The binder covers a patch on the phosphohistidine phosphatase SixA from Pontibacterium, where a helix bearing acidic side chains lies beside a largely nonpolar loop. The binder is a helical miniprotein of 72 residues. All structures and outcomes here are computed, with each swap judged at a modelled interface and nothing measured.

Target sequence: MKVYFMRHGEASWNASSDADRPLTDNGIVRLQATLRANVERMQDVEHILHSPYLRAVQTARLAADVLAVKSLSEDARWTPDCDPHQALDMLESFSDRTILIVTHNPLVSQLVGGFCGTGIEPFDTGTLACVEAELPAMGLGTLRWKS

Starting binder: MKKYNKKEVEKLKIYLAWKTRQFIKSNPSAKIDYGVFEELGKAKTQEEVKEVIKKYLVPKSELFRKIYKKLS

Backbone model:
Amino acid sequence: MKVYFMRHGEASWNASSDADRPLTDNGIVRLQATLRANVERMQDVEHILHSPYLRAVQTARLAADVLAVKSLSEDARWTPDCDPHQALDMLESFSDRTILIVTHNPLVSQLVGGFCGTGIEPFDTGTLACVEAELPAMGLGTLRWKS
Amino acid sequence: MKKYNKKEVEKLKIYLAWKTRQFIKSNPSAKIDYGVFEELGKAKTQEEVKEVIKKYLVPKSELFRKIYKKLS
């Protein structure tokens, strides 16, 4: 299986709740630059899974546009406070598809670090990573690249 | 690659034990032989782990048949 992980772009603090924080203009520009720089090696993305938080929704929609992916879905397990073990177990149902997951810290850093056996894998806003594995098992993933 | 080193084989055993417990919890009528856990603990190589899966788990579920194939 191959899975791409992306932390949402830079988000504004001017919002009524954390879930409603939108991307900044700078966040949008940087996300588009990162996605365009990687589009050739991400041609295999079939589906985009994202958290329900606005900044993740907006990041996923930008990714769908740049990567020409028409299939998106939302899942609450991909929120900042989700248990990384539960999130990894969810990947079992996607083992025969190549997916992009748009999510948050601390979840994405803990999950990718645990999956690849690297401890805590640093993700800045807009960081994109490719992981390959035979099985969605803690410590058995390979971090192929990070951008 | 499909060939796991000694450290990775220990991660594989932890994963399989956990998947087996989930399967038992969700499928009480399957009557899994609990000897699988002792045999997983004894296994030291990927080939030994594959033989445990084949003996105890492949007959019980398509999931374990797919895992066995990926380790082959």
């Amino acid at each position: 299986m191959k899975v791409y992980f992306m932390r949402h772009g830079e988000a504004s603090w001017n919002a009524s709740s954390d879930a409603d924080r939108p991307l900044t203009d700078n966040g949008i520009v940087r996300l588009q630059a990162t996605l365009r720089a990687n589009v050739e090696r991400m041609q295999d993305v079939e589906h985009i899974l994202h958290s329900p938080y606005l900044r993740a929704v907006q990041t996923a929609r930008l990714a769908a546009d740049v990567l020409a992916v028409k299939s998106l879905s939302e899942d609450a397990r991909w929120t900042p406070d989700c248990d990384p073990h539960q999130a990894l177990d969810m990947l079992e149902s996607f083992s025969d598809r190549t997916i992009l997951i748009v999510t948050h810290n601390p979840l994405v850093s803990q999950l990718v670090g645990g999956f690849c056996g690297t401890g805590i894998e640093p993700f800045d806003t807009g960081t994109l990573a490719c992981v390959e594995a035979e099985l969605p098992a803690m410590g058995l993933g390979t971090l192929r690249w990070k951008s | 690659m499909k060939k796991y080193n000694k450290k990775e084989v220990e991660k594989l055993k932890i994963y399989l034990a956990w998947k087996t417990r989930q399967f038992i919890k969700s499928n009480p009528s399957a009557k899994i032989d609990y000897g699988v856990f002792e045999e997983l603990g004894k296994a030291k190589t990927q080939e030994e782990v594959k033989e445990v899966i084949k003996k105890y788990l492949v007959p019980k579920s398509e999931l374990f048949r797919k895992i066995y194939k990926k380790l082959s």

The target's helix presents H85, Q86, D89 and E92, and its loop runs from E134 to L140. The binder meets them mainly through helix 1, with additional contacts from its N-terminal loop and helix 4. Each variant is built on, and compared with, the best design so far, called the parent. Swaps are always in the binder.

What happens with E8->Q + K11->A, both in helix 1?

Prediction: Computed binding stays about level. Both positions rest against the target's L140 before and after, so that contact survives without either charge. The starting design remains the parent.

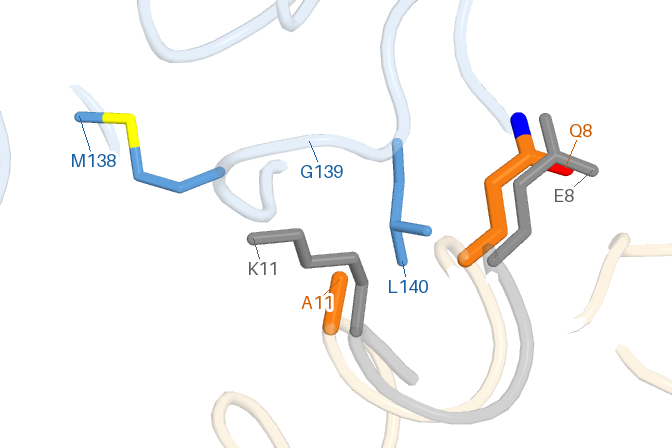
K11->A and E8->Q near the target's M138, G139 and L140, with old side chains gray, new ones orange and target residues blue. Throughout, dashed lines are the polar contacts of just the one model drawn; a bond that most other predictions lack is treated as absent in the text.

How does Y4->W + L63->V fare?

Prediction: Computed binding falls steeply. In the parent, Y4 in the N-terminal loop lies against the target's L140, while L63 in helix 4 only grazes the target's E92. The variant has no reliable placement on the target. The larger ring may fit poorly, but either swap could be responsible.

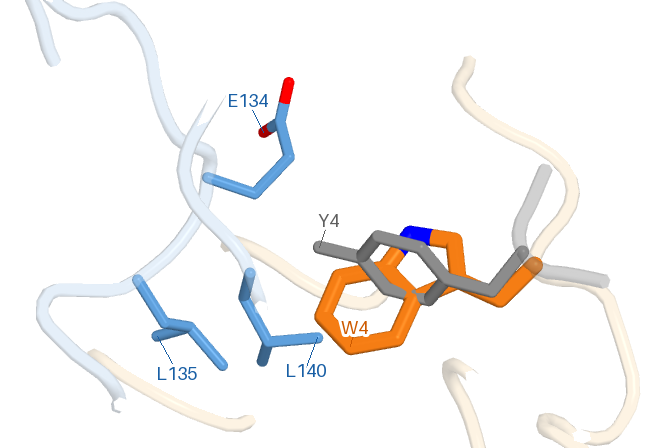
Y4->W beside the target's E134, L135 and L140.

What does L12->Y do in helix 1?

Prediction: This single swap is expected to reduce affinity greatly. L12 nestles against the target's L140, whereas with tyrosine no dependable complex emerges. A rigid ring with a polar tip probably fits badly where two leucines meet.

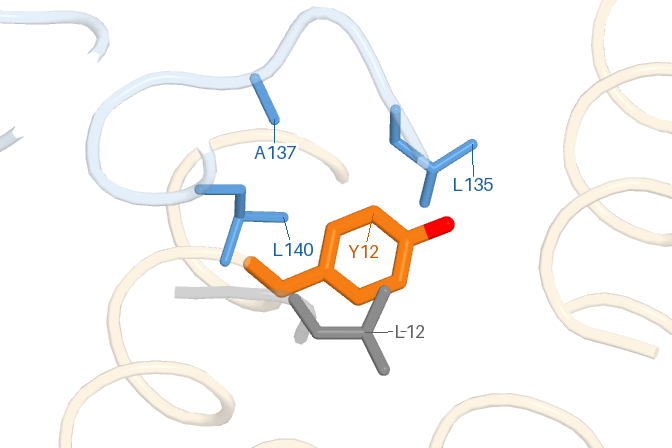
L12->Y with the target's L135, A137 and L140.

What follows from Y4->R + Y15->H?

Prediction: The predicted effect is strongly negative. Y4 covers the target's L140, and Y15 in helix 1 lies over its L135 and A137. With both replaced, the binding mode becomes uncertain. More polar side chains plausibly suit this greasy loop less well, though their separate effects are unknown.

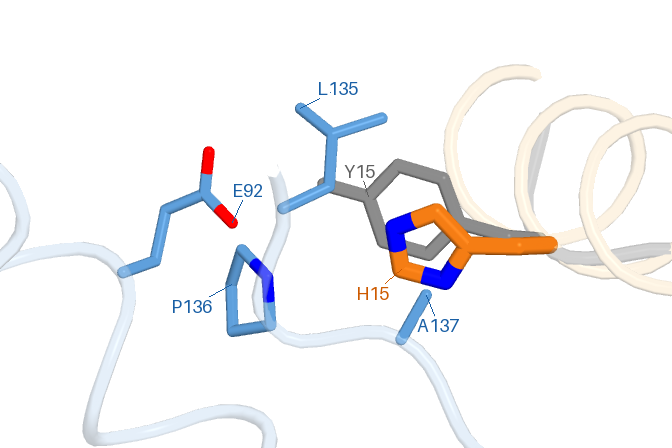
Y15->H, overlaid on the parent's pose, with the target's E92, L135, P136 and A137.

And L12->K + L63->W?

Prediction: Computed binding goes far down, and the model finds no convincing pose. Lysine puts a charge where L12 met the target's L140, and tryptophan adds bulk near the target's E92. Together with the tyrosine result, this suggests that position 12 prefers a compact nonpolar residue, although L63->W may contribute.

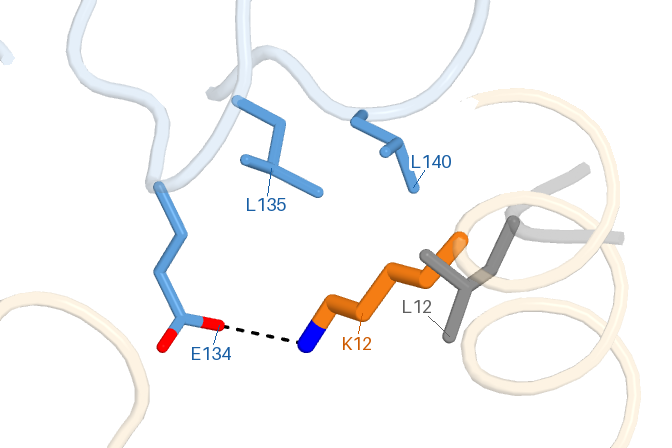
L12->K near the target's E134, L135 and L140.

Where does W18->R + P59->K lead?

Prediction: Computed binding goes up. W18 in helix 1 merely leans on the target's D89, but arginine forms a salt bridge with it and also lies against H85. The binder's K11 gains contact with the target's G139. Position 59, in helix 3, makes no lasting contact in either form. Charge pairing is the likeliest explanation, though neither swap is tried alone. Both carry forward into the new parent.

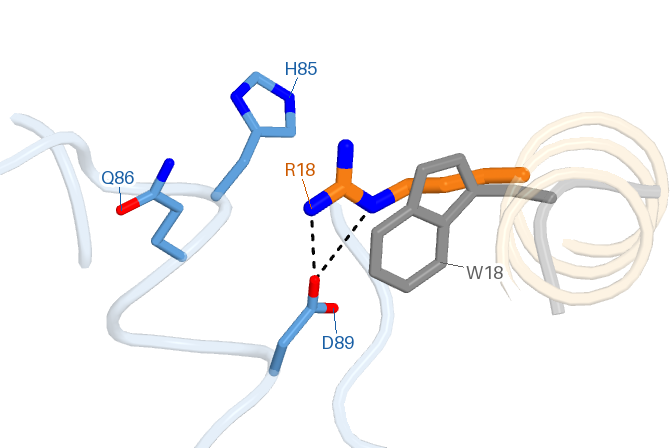
W18->R facing the target's H85, Q86 and D89.

What about E8->Q by itself?

Prediction: The predicted effect is neutral. Glutamine touches the target's L140 as glutamate does, so the charge appears to matter little here. The parent keeps E8.

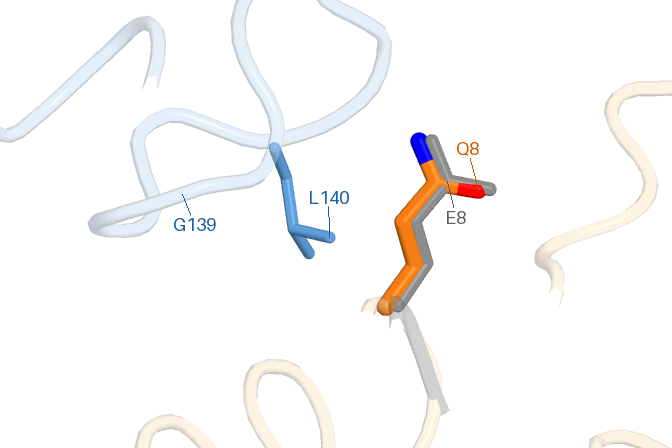
E8->Q next to the target's G139 and L140.

How does the design respond to K19->L + K70->Q?

Prediction: A large reduction in affinity is expected. K19 in helix 1 forms salt bridges with the target's D89 and E92, and K70 in helix 4 rests on its L135. The variant cannot be placed with confidence. Leucine cannot pair with either acid, a plausible cause, but the swap at 70 may share the blame.

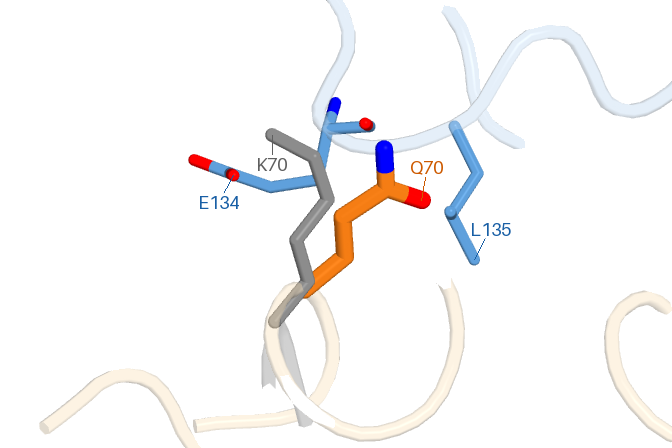
K70->Q, overlaid on the parent's pose, with the target's E134 and L135.

What comes of R18->K + L63->K?

Prediction: Computed binding drops sharply. K18 keeps the salt bridge to the target's D89 but loses arginine's contact with H85. K63 now presses on the target's E92, and the binder's K2 gains a hydrogen bond to the target's T142. Arginine's broad, flat end may matter, or lysine may disturb helix 4; the contacts alone hardly explain so large a loss.

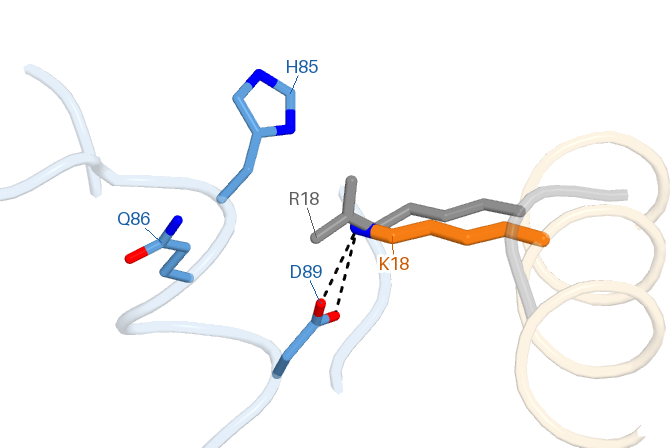
R18->K with the target's H85, Q86 and D89.

What does K11->A do alone?

Prediction: The swap is expected to enhance affinity. Lysine touches the target's G139 and L140, while alanine touches only L140, so added contact is not the reason. Alanine's preference for helices may help. The same swap made no difference earlier, alongside E8->Q on another parent, so its benefit seems to depend on context. A11 joins the parent.

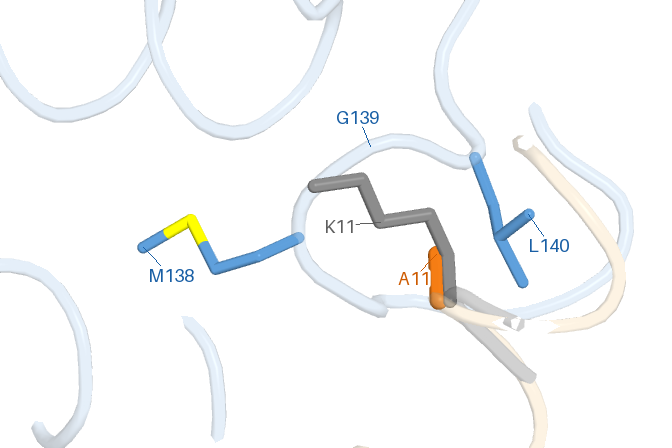
K11->A by the target's M138, G139 and L140.

What is the effect of A11->G?

Prediction: It is predicted to be strongly negative. Without the methyl group, position 11 loses the target's L140 and just brushes M138. Glycine also tends to loosen helices, which may compound the loss.

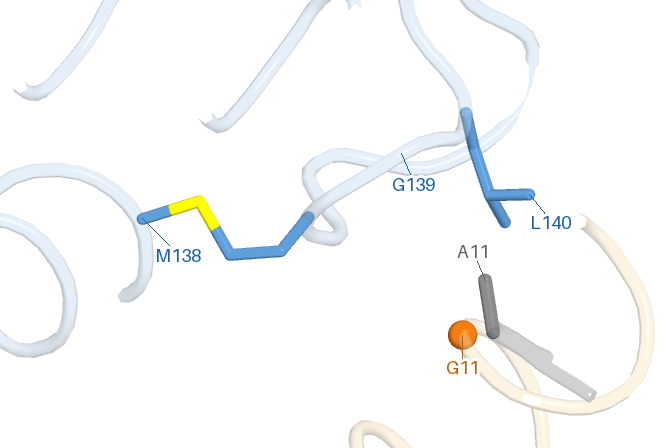
A11->G opposite the target's M138, G139 and L140.

How does Y4->V + K66->N turn out?

Prediction: Computed binding declines heavily, leaving no trustworthy pose. The swaps remove the ring lying on the target's L140 and a salt bridge from K66, in helix 4, to the target's D96. Either loss could matter, since position 4 is never changed alone.

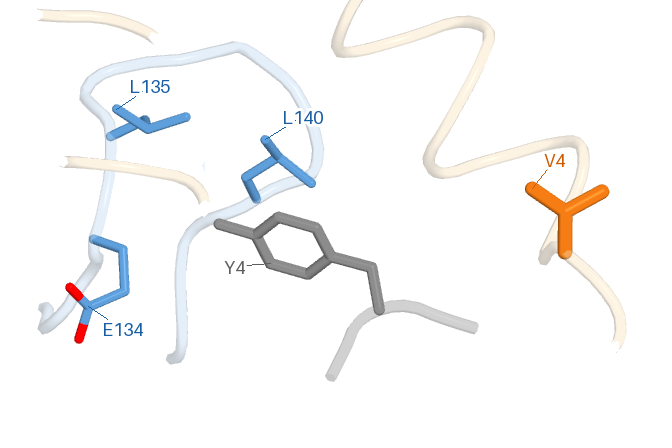
Y4->V, overlaid on the parent's pose, with the target's E134, L135 and L140.

And A11->N?

Prediction: Expected affinity is essentially unchanged. Asparagine keeps the contact with the target's L140, suggesting that this position needs a modest side chain but can accept a polar one. The parent retains A11.

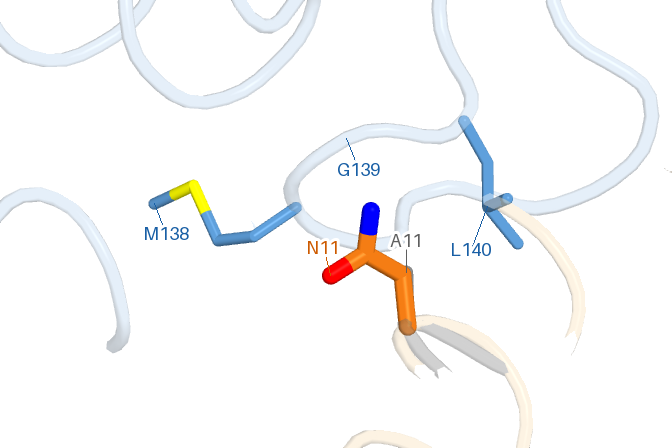
A11->N alongside the target's M138, G139 and L140.

What happens with E8->L + R18->L + K66->R?

Prediction: Computed binding goes down a long way, and the binder's placement is unresolved. In the parent, E8 touches the target's L140, while R18 and K66 pair with its D89 and D96. Leucine at 18 gives up a salt bridge, whereas arginine at 66 keeps its charge, but the three effects cannot be separated.

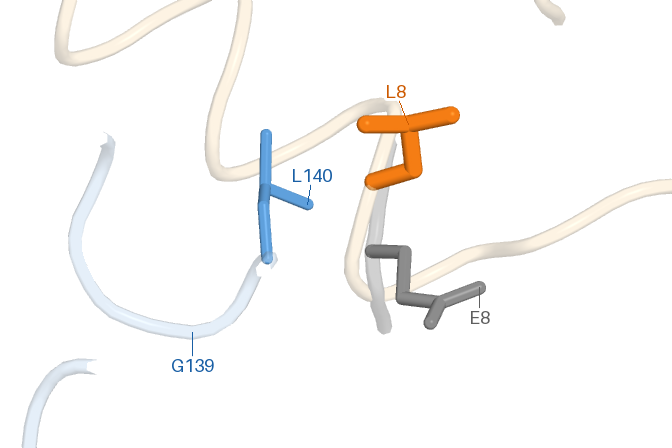
E8->L, overlaid on the parent's pose, with the target's G139 and L140.

How does E8->Q + K50->I + K54->L compare?

Prediction: The predicted effect is positive. Q8 preserves the contact with the target's L140, and positions 50 and 54 in helix 3 have no persistent target contact before or after. The contacts therefore do not explain the gain. Since E8->Q alone was neutral on an earlier parent, an indirect effect of helix 3 on the fold is possible. All three swaps carry forward.

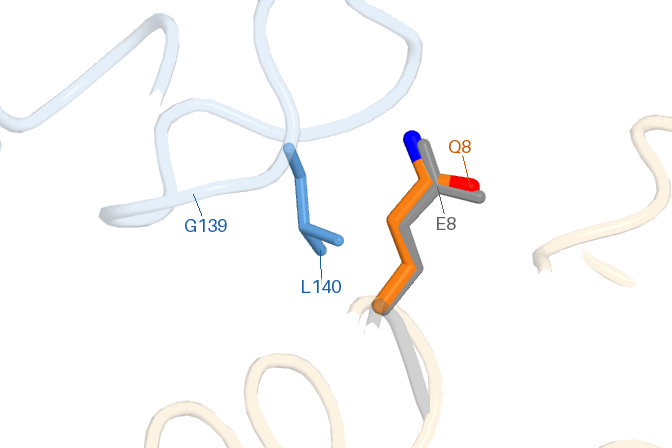
E8->Q against the target's G139 and L140.

What does Q22->E do in helix 1?

Prediction: It is expected to reduce affinity. Q22 hydrogen-bonds to the target's D89, whereas glutamate sets a negative charge beside that acid. The binder's R18 also loses its packing on the target's H85, and K19 its packing on E92, consistent with repulsion unsettling the helix. Q22 stays.

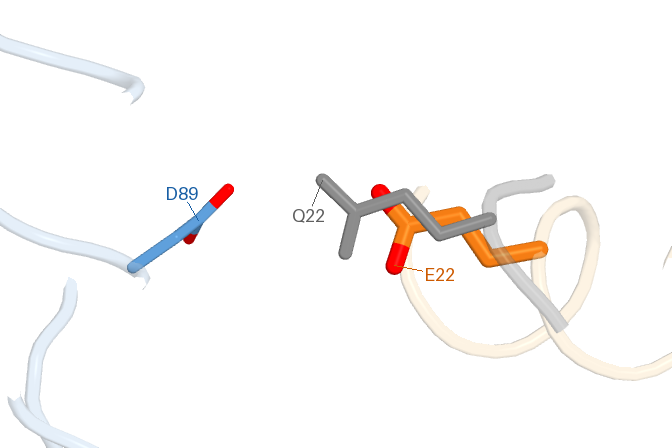
Q22->E near the target's D89.

The best design overall carries E8->Q + K11->A + W18->R + K50->I + K54->L + P59->K. Its modelled interface is confident, and its computed binding is far above that of the start.

Final binder: MKKYNKKQVEALKIYLARKTRQFIKSNPSAKIDYGVFEELGKAKTQEEVIEVILKYLVKKSELFRKIYKKLS

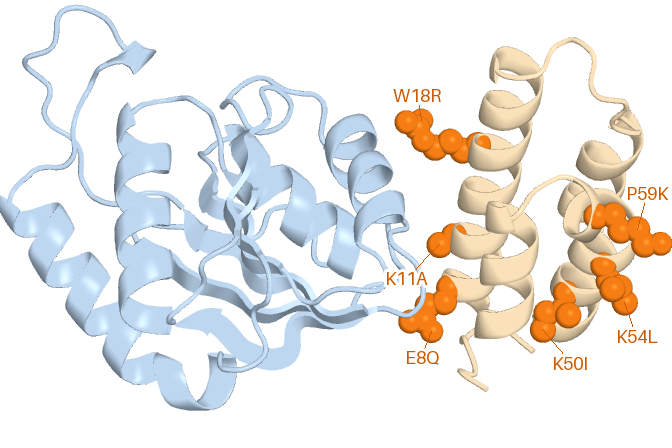
The whole final complex, with the target pale blue, the binder pale orange and side chains that differ from the start as orange spheres.

Against the target's loop, the predictions favor close nonpolar packing. The binder's Y4, Q8, A11 and L12 surround the target's L140, with leucine preferred at 12 and a small side chain at 11. Its Y15, I67 and L71 cover the target's L135, Y15 also reaches A137, and K70 hydrogen-bonds to the backbone of E134.

Against the target's acidic helix, they favor positive charges and hydrogen-bond donors: R18 for D89 and H85, K19 for D89 and E92, Q22 for D89, and the hydroxyl of Y15 for E92.

The predictions most clearly disfavor tyrosine at 12, glycine at 11 and an acid at 22. Replacing Y4, Y15, R18, K19, L63, K66 or K70 also looks risky, although that evidence comes only from combined swaps.